# Mutating a nanobody against a putative pterin-4-alpha-carbinolamine dehydratase

The target is a putative pterin-4-alpha-carbinolamine dehydratase from Synechococcus.

Target sequence: MARLLNDSELKELPSILPGWQVQDGKIKRTWRFNDFSEAFAFMVRVAMAAEQLGHHPDWSNSWNKVSIELVCHDLGGISDLDINLAKQINQICP

Starting nanobody, numbered sequentially along the chain: QVQLQESGGGLVQPGGSLRLSCAASGTISSDSFRGWYRQAPGKERELVASILGEDIAFYAESVEGRFTISRDNVKNTLYLQMNSLKPEDTAMYYCRDYSSESWGQGTQVTVSS

Backbone model:
């Protein structure tokens, strides 16, 4: 079910998942919205996707800024669950 | 280490369909991350579609809704179903295995108006 990506696979992620960076053993992306209401609405949509997948982000929000980090804490690295959630987040807000 | 062989290319009219296959020899896991790329004359090779495992697929915007990537782990084969083909889809198509960083030799797709 969940599995870690190896170093060769991780090298290709930036081209496959636009906007996400591989850093510190995680994949990370930041968005800036017009205001807090839009940032919060985005987070609500991400929360719904995360709940459906059963995989949840480490994230923070400061006014119009949302920062998301994905990692599989149980496996200690970037997993296929992280990739699937990142894909759905990009579908919510490219 | 891993050898990849594409097939299924050819000449087709606009609006037509083709199904590309990429047979793999050697060890490839069922959870591998694989993809299809294409290169038109004078252009850089570009990503068309990728699949992680059996069901997490990614598509370039130019092909989304028209192309479908899939795999058959019993036959060790990656597929690209190409529908509603357009002249701009004309290119040499290559399969890739990201884990081993292997490329196939390519199969030509030509969509002539």
């Amino acid at each position: 079910m969940a599995r870690l990506l190896n170093d060769s696979e991780l090298k290709e992620l930036p081209s496959i998942l636009p906007g996400w960076q591989v850093q510190d053993g995680k994949i990370k992306r930041t968005w800036r919205f017009n205001d807090f209401s839009e940032a919060f609405a985005f987070m609500v949509r991400v929360a719904m996707a995360a709940e459906q997948l059963g995989h949840h982000p480490d994230w923070s929000n400061s006014w119009n800024k949302v920062s998301i980090e994905l990692v599989c804490h149980d496996l200690g690295g970037i997993s296929d669950l992280d990739i699937n959630l990142a894909k759905q987040i990009n579908q919510i807000c490219p | 280490q891993v050898q990849l062989q594409e097939s299924g290319g050819g000449l087709v009219q606009p609006g037509g369909s083709l199904r590309l296959s990429c047979a793999a020899s050697g060890t490839i896991s069922s959870d591998s991350f694989r993809g299809w790329y294409r290169q038109a004359p004078g252009k850089e090779r570009e990503l068309v579609a990728s699949i992680l495992g059996e069901d997490i697929a990614f598509y370039a915007e130019s092909v989304e809704g028209r192309f479908t990537i899939s795999r058959d782990n019993v036959k060790n084969t990656l597929y690209l179903q190409m529908n509603s083909l357009k002249p701009e889809d004309t290119a040499m198509y290559y399969c890739r295995d990201y884990s081993s960083e292997s490329w196939g030799q390519g199969t030509q797709v030509t969509v002539s108006s």

Every structure and outcome here reflects how a prediction model sees the interface, and none comes from an experiment.

## Trial 1: D31→L and S32→K

In the binder's CDR1, D31→L and S32→K are predicted to strongly destabilize the complex. In the starting design, the first incumbent, D31 rests against target R3 and forms a backbone hydrogen bond with it, while S32 grazes target R3 and E9. The variant has no reliable pose. Removing a negative charge and adding a positive one beside an arginine is plausibly unfavorable.

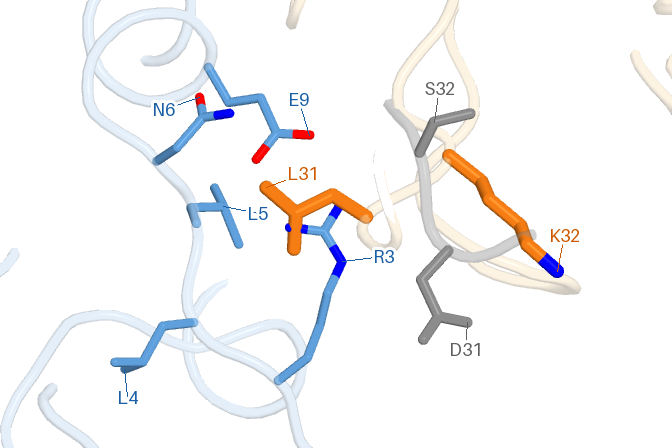
D31→L and S32→K overlaid on the incumbent's pose near target R3 and E9, with old side chains gray, new ones orange and target residues blue. Dashes in these pictures mark polar contacts in a single prediction; the text goes by what most predictions agree on, which may be fewer bonds.

## Trial 2: S50→N

On its own, S50→N in CDR2 is predicted to destabilize the complex severely. The serine only brushes target I16, yet with asparagine the model cannot place the binder confidently. A larger polar group may fit poorly beside that hydrophobic side chain.

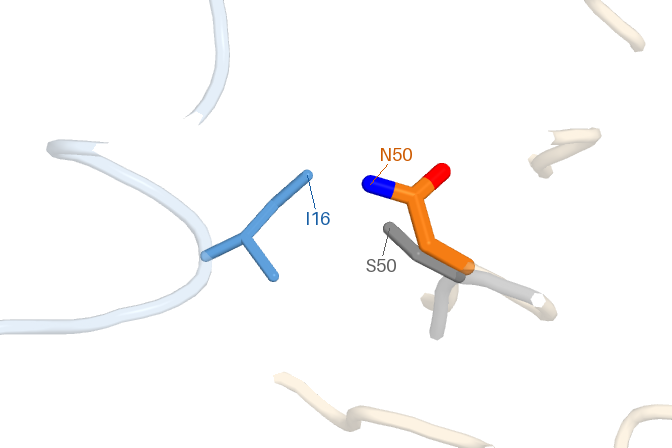
S50→N beside target I16.

## Trial 3: S50→I and S99→K

Combining S50→I with S99→K in CDR3 brings a large predicted destabilization. Binder S99 hydrogen-bonds to target N6 and lies against E9. Isoleucine near target I16 and lysine near E9 look complementary, but no convincing pose emerges, and the contacts do not explain why.

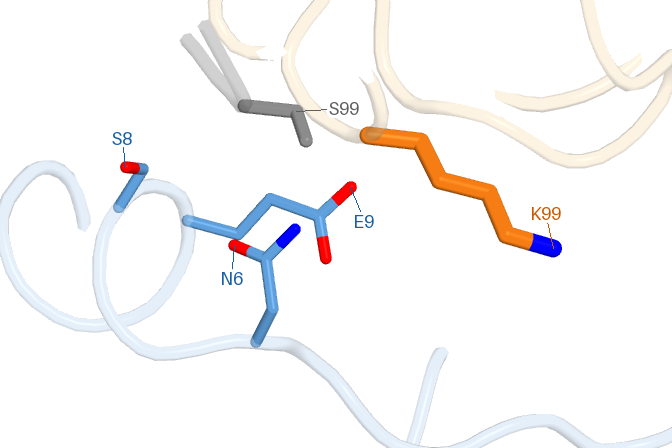
S99→K near target N6, S8 and E9.

## Trial 4: S32→Q and L52→W

With S32→Q and L52→W, the complex is predicted to be greatly destabilized. Binder S32 makes little contact, whereas L52 in CDR2 nestles against target D80 and I83. Tryptophan could be too bulky there, though without a trustworthy pose or separate tests that is a guess.

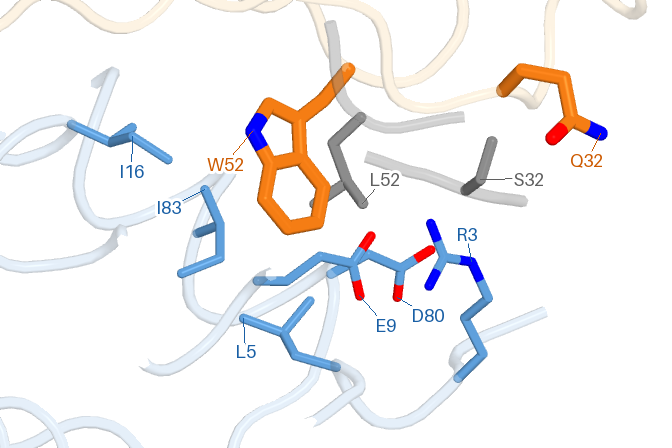
L52→W and S32→Q with target R3, E9, D80 and I83.

## Trial 5: F58→Y and S99→H

F58→Y and S99→H together are predicted to sharply destabilize the complex. Binder F58 sits among target I16, L17, I83 and K87, a largely hydrophobic patch where a tyrosine hydroxyl might be costly to bury. Histidine might also disturb the hydrogen bond to target N6. The variant's placement is too uncertain to tell.

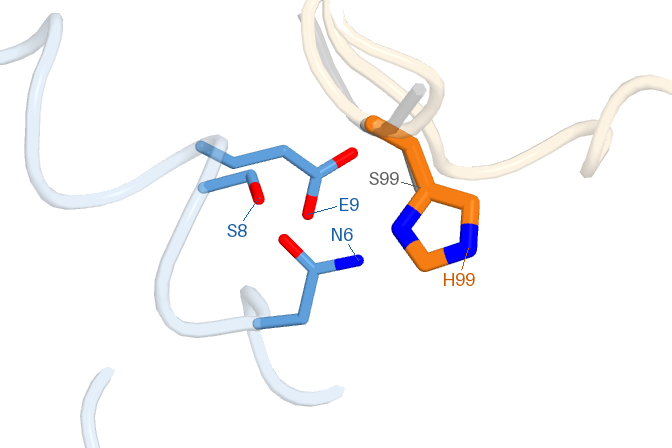
S99→H overlaid on the incumbent's pose near target N6, S8 and E9.

## Trial 6: D31→A and L52→R

The prediction for D31→A with L52→R is a strongly destabilized complex. Alanine removes the acid beside target R3, and arginine puts a charge where leucine meets target D80 and I83. No dependable pose results, so there is no evidence of a compensating salt bridge to D80.

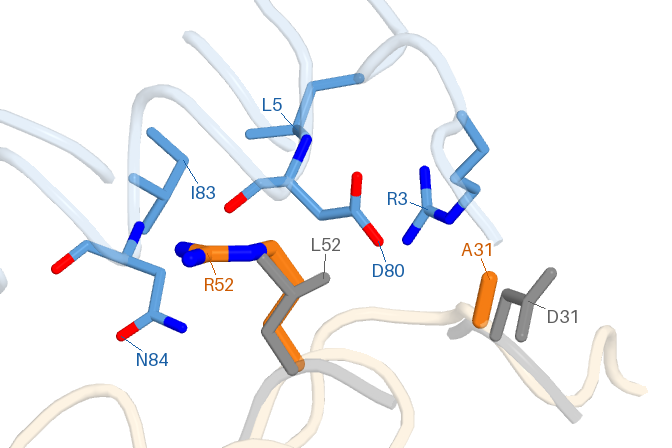
L52→R and D31→A overlaid on the incumbent's pose near target R3, D80 and I83.

## Trial 7: S32→F and F33→L

The adjacent mutations S32→F and F33→L are predicted to destabilize the complex heavily. Binder F33 covers target L5, E9 and I16 and has a backbone hydrogen bond with E9. The model settles on no clear arrangement for the variant. Leucine may underfill that surface, or the new ring at 32 may crowd the loop.

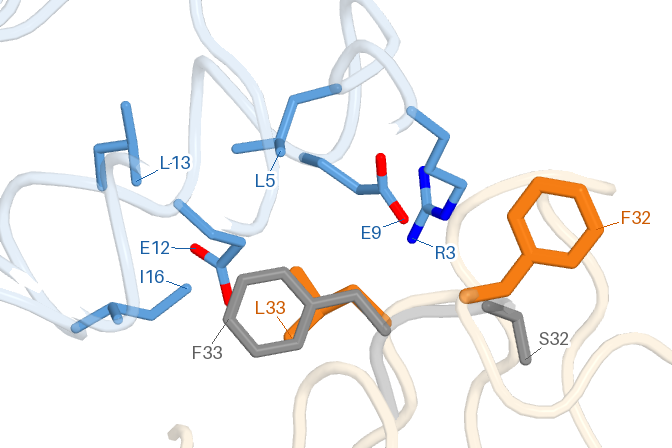
F33→L and S32→F with target R3, L5, E9 and I16.

## Trial 8: F33→E and S50→D

Introducing F33→E and S50→D is predicted to greatly destabilize the complex. Both original residues reach target I16, and F33 also touches target E9. The new pose is unresolved, but carboxylates would probably be poor partners for an isoleucine and a glutamate.

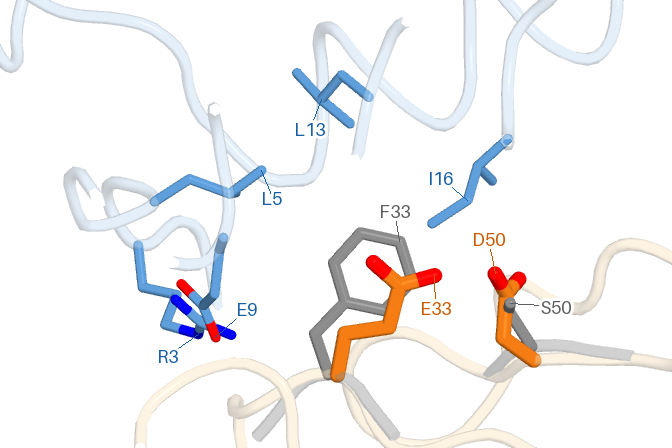
F33→E and S50→D overlaid on the incumbent's pose near target L5, E9 and I16.

## Trial 9: Y98→N

A single CDR3 mutation, Y98→N, is predicted to severely destabilize the complex. The tyrosine lies along a target helix, across E9, E12 and I16. Short, polar asparagine likely cannot replace that packing, and the binder no longer docks reliably.

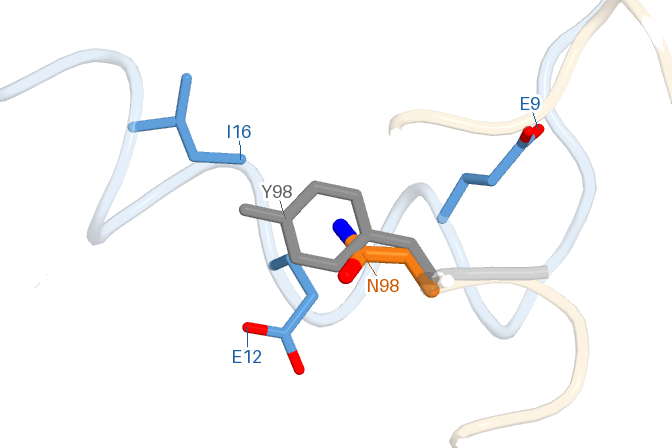
Y98→N overlaid on the incumbent's pose near target E9, E12 and I16.

## Trial 10: S32→D

S32→D is predicted to stabilize the complex, and this variant becomes the incumbent. Serine skims target R3 and E9, while aspartate skims only R3, so direct contacts do not explain the gain. Extra negative charge near the arginine may help through longer-range attraction.

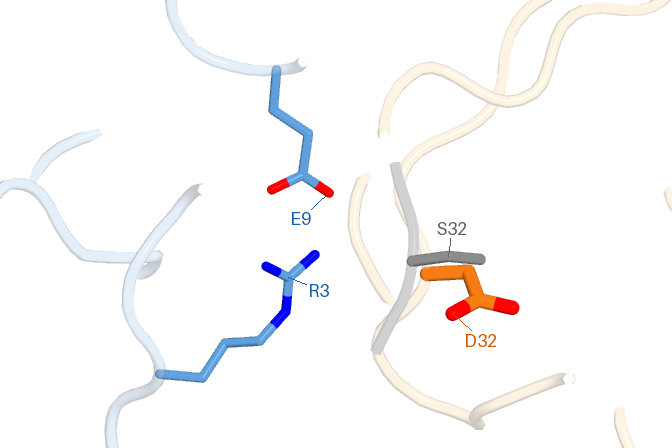
S32→D near target R3 and E9.

## Trial 11: I56→L and E101→D

Added to D32, I56→L and E101→D are predicted to stabilize the complex, and both are carried forward. Binder I56 touches only target N84, whereas leucine, which branches farther from the backbone, also reaches I83 and K87. Shortening binder E101 gives up a hydrogen bond to target S8 and a salt bridge with K11. Elsewhere, binder R96 gains packing against target E12, and binder S99 gains a hydrogen bond to target E9. The gains presumably outweigh the losses, but neither mutation can be credited alone.

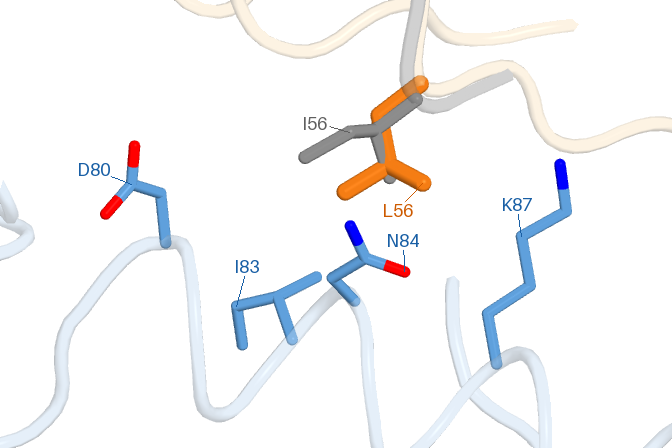
I56→L with target I83, N84 and K87.

## Trial 12: A57→T and Y98→I

A57→T with Y98→I is predicted to stabilize the complex further, so both join the incumbent. Threonine keeps the backbone hydrogen bond to target K87. Isoleucine still lies against target E9 and E12, losing I16 but adding a backbone hydrogen bond to S8, and binder framework residue Y37 now hydrogen-bonds to target E12.

Binder F33, L47 and F58 lose touch with target L5, I16 and L17, respectively, suggesting a trade of some packing for hydrogen bonds. Taken with Y98→N, position 98 seems to need nonpolar bulk, though not necessarily a ring.

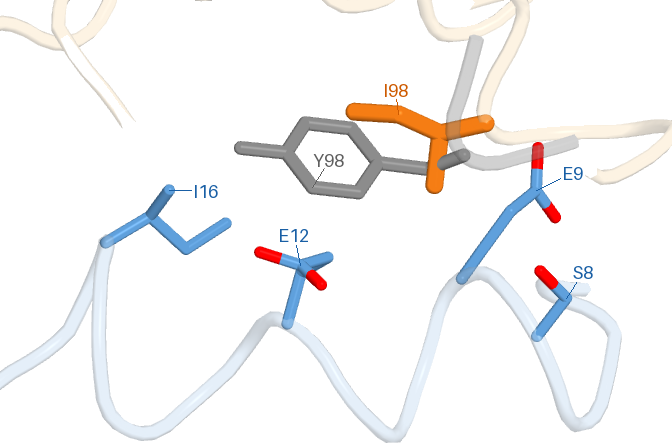
Y98→I with target S8, E9, E12 and I16.

## Trial 13: F58→L

F58→L is predicted to destabilize the complex, so the incumbent stays. Leucine keeps the contacts with target I16, I83 and K87 and adds L17, while binder L47 picks up target S15 and I16. These contacts do not account for the loss. Perhaps the flat ring simply fits the patch better.

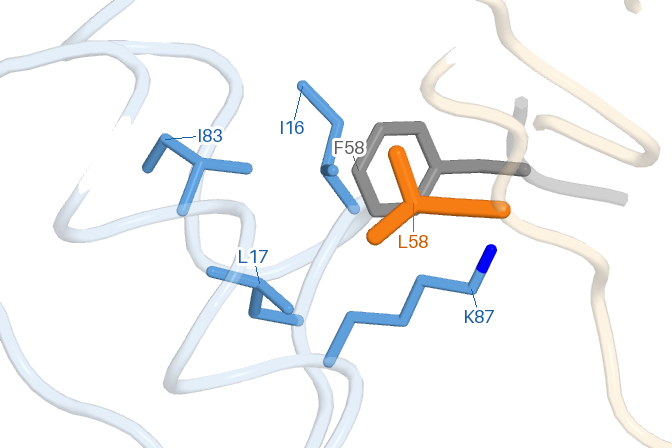
F58→L among target I16, L17, I83 and K87.

## Trial 14: R96→W

With R96→W in CDR3, the predicted effect is destabilizing. The arginine hydrogen-bonds to target S8 and forms a salt bridge with E12, whereas tryptophan merely leans on E12. Bulk appears to be an inadequate substitute for charge pairing here.

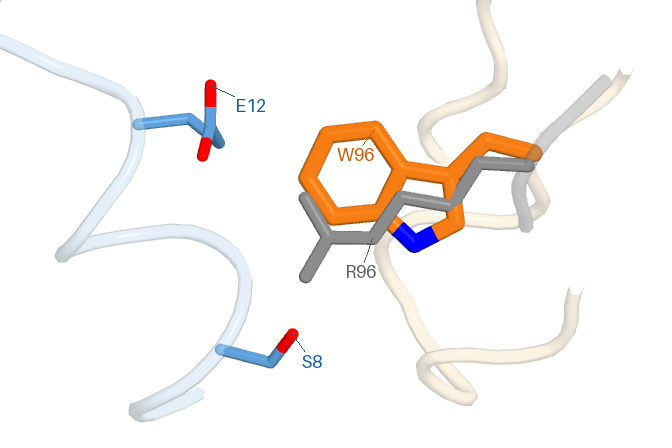
R96→W beside target S8 and E12.

## Trial 15: F58→V and D101→E

F58→V and the reversion D101→E are predicted to strongly destabilize the complex. The binder adopts a different pose, with V58 against target E12 instead of I16, I83 and K87. Binder D101 had grazed target S8, and E101 finds no consistent partner. Since E101 was compatible with the starting pose, the small valine is the likelier cause, though it is not tested alone.

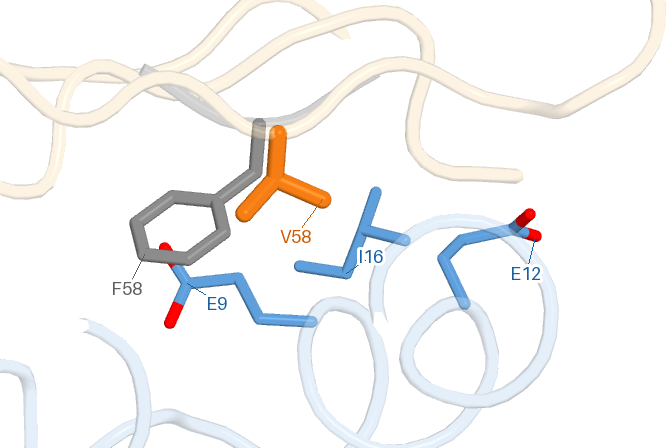
F58→V near target E9, E12 and I16, with the incumbent overlaid on the new pose.

## Trial 16: L52→N and D101→F

A large destabilization is predicted for L52→N with D101→F. Asparagine replaces the nonpolar surface facing target D80 and I83, while phenylalanine puts a ring at a position that hardly reaches target S8. Either could be costly, and there is no credible pose to distinguish them.

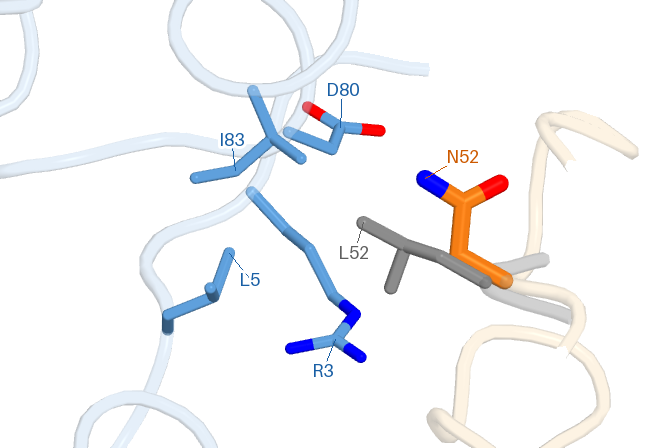
L52→N overlaid on the incumbent's pose near target D80 and I83.

## Trial 17: S99→R

S99→R is predicted to leave the complex's stability about unchanged, and the incumbent keeps serine. Arginine retains the backbone hydrogen bond to target N6 and replaces the hydrogen bond to E9 with a salt bridge. It also presses against target R3, where repulsion between like charges may cancel the benefit.

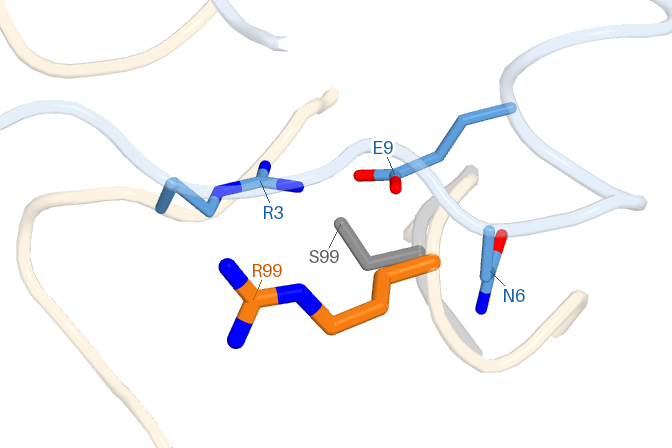
S99→R with target R3, N6 and E9.

## Trial 18: L52→H and S99→R

Pairing L52→H with S99→R is predicted to greatly destabilize the complex. Binder R99 again pairs with target E9 close to R3, and also hydrogen-bonds to the backbone of target L4. Binder H52 gains a hydrogen bond to target D80 but loses leucine's contact with I83. Because S99→R alone is roughly neutral, L52→H is the probable cause, perhaps through that lost hydrophobic contact.

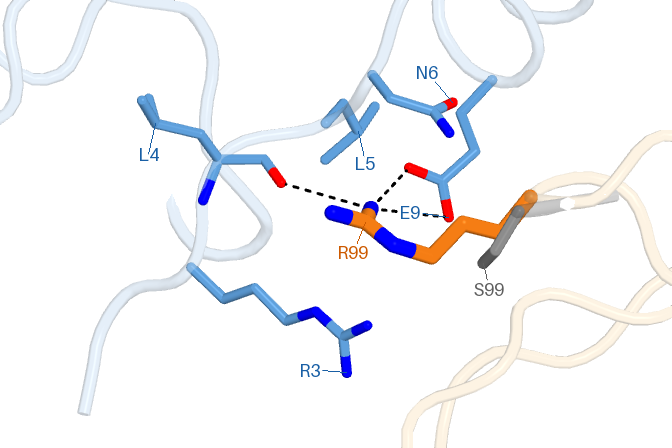
S99→R with target R3, L4, N6 and E9.

## The best design and what this target wants

The best design comes from trial 12 and carries S32→D, I56→L, A57→T, Y98→I and E101→D. Together, these are predicted to greatly stabilize the complex relative to the start.

Final sequence: QVQLQESGGGLVQPGGSLRLSCAASGTISSDDFRGWYRQAPGKERELVASILGEDLTFYAESVEGRFTISRDNVKNTLYLQMNSLKPEDTAMYYCRDISSDSWGQGTQVTVSS

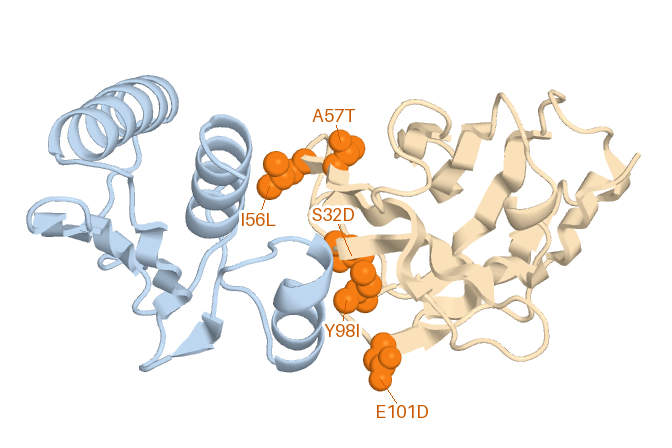
The final complex, with the target pale blue, the binder pale orange and the side chains that differ from the start as orange spheres.

The predictions favor hydrophobic cover over target I16 and I83, supplied by phenylalanines at binder positions 33 and 58 and leucines at 52 and 56. Nonpolar bulk also suits binder position 98, against target E9 and E12.

Around that core, they favor complementary charges: acidic binder residues at 31 and 32 near target R3, and arginine at 96 facing target E12. Hydrogen bonds complete the modelled interface, linking binder Y37 to target E12, T57 to K87, I98 to S8, and S99 to N6 and E9.

The predictions argue against shrinking binder F58, trading R96's charge for bulk, or placing asparagine at 50 or 98. Every replacement of binder F33, S50 or L52 also fares badly, although most come with a second mutation. Extra contacts alone are a poor guide: the salt bridge from binder position 101 is dispensable, and a new one from 99, beside target R3, brings no predicted gain.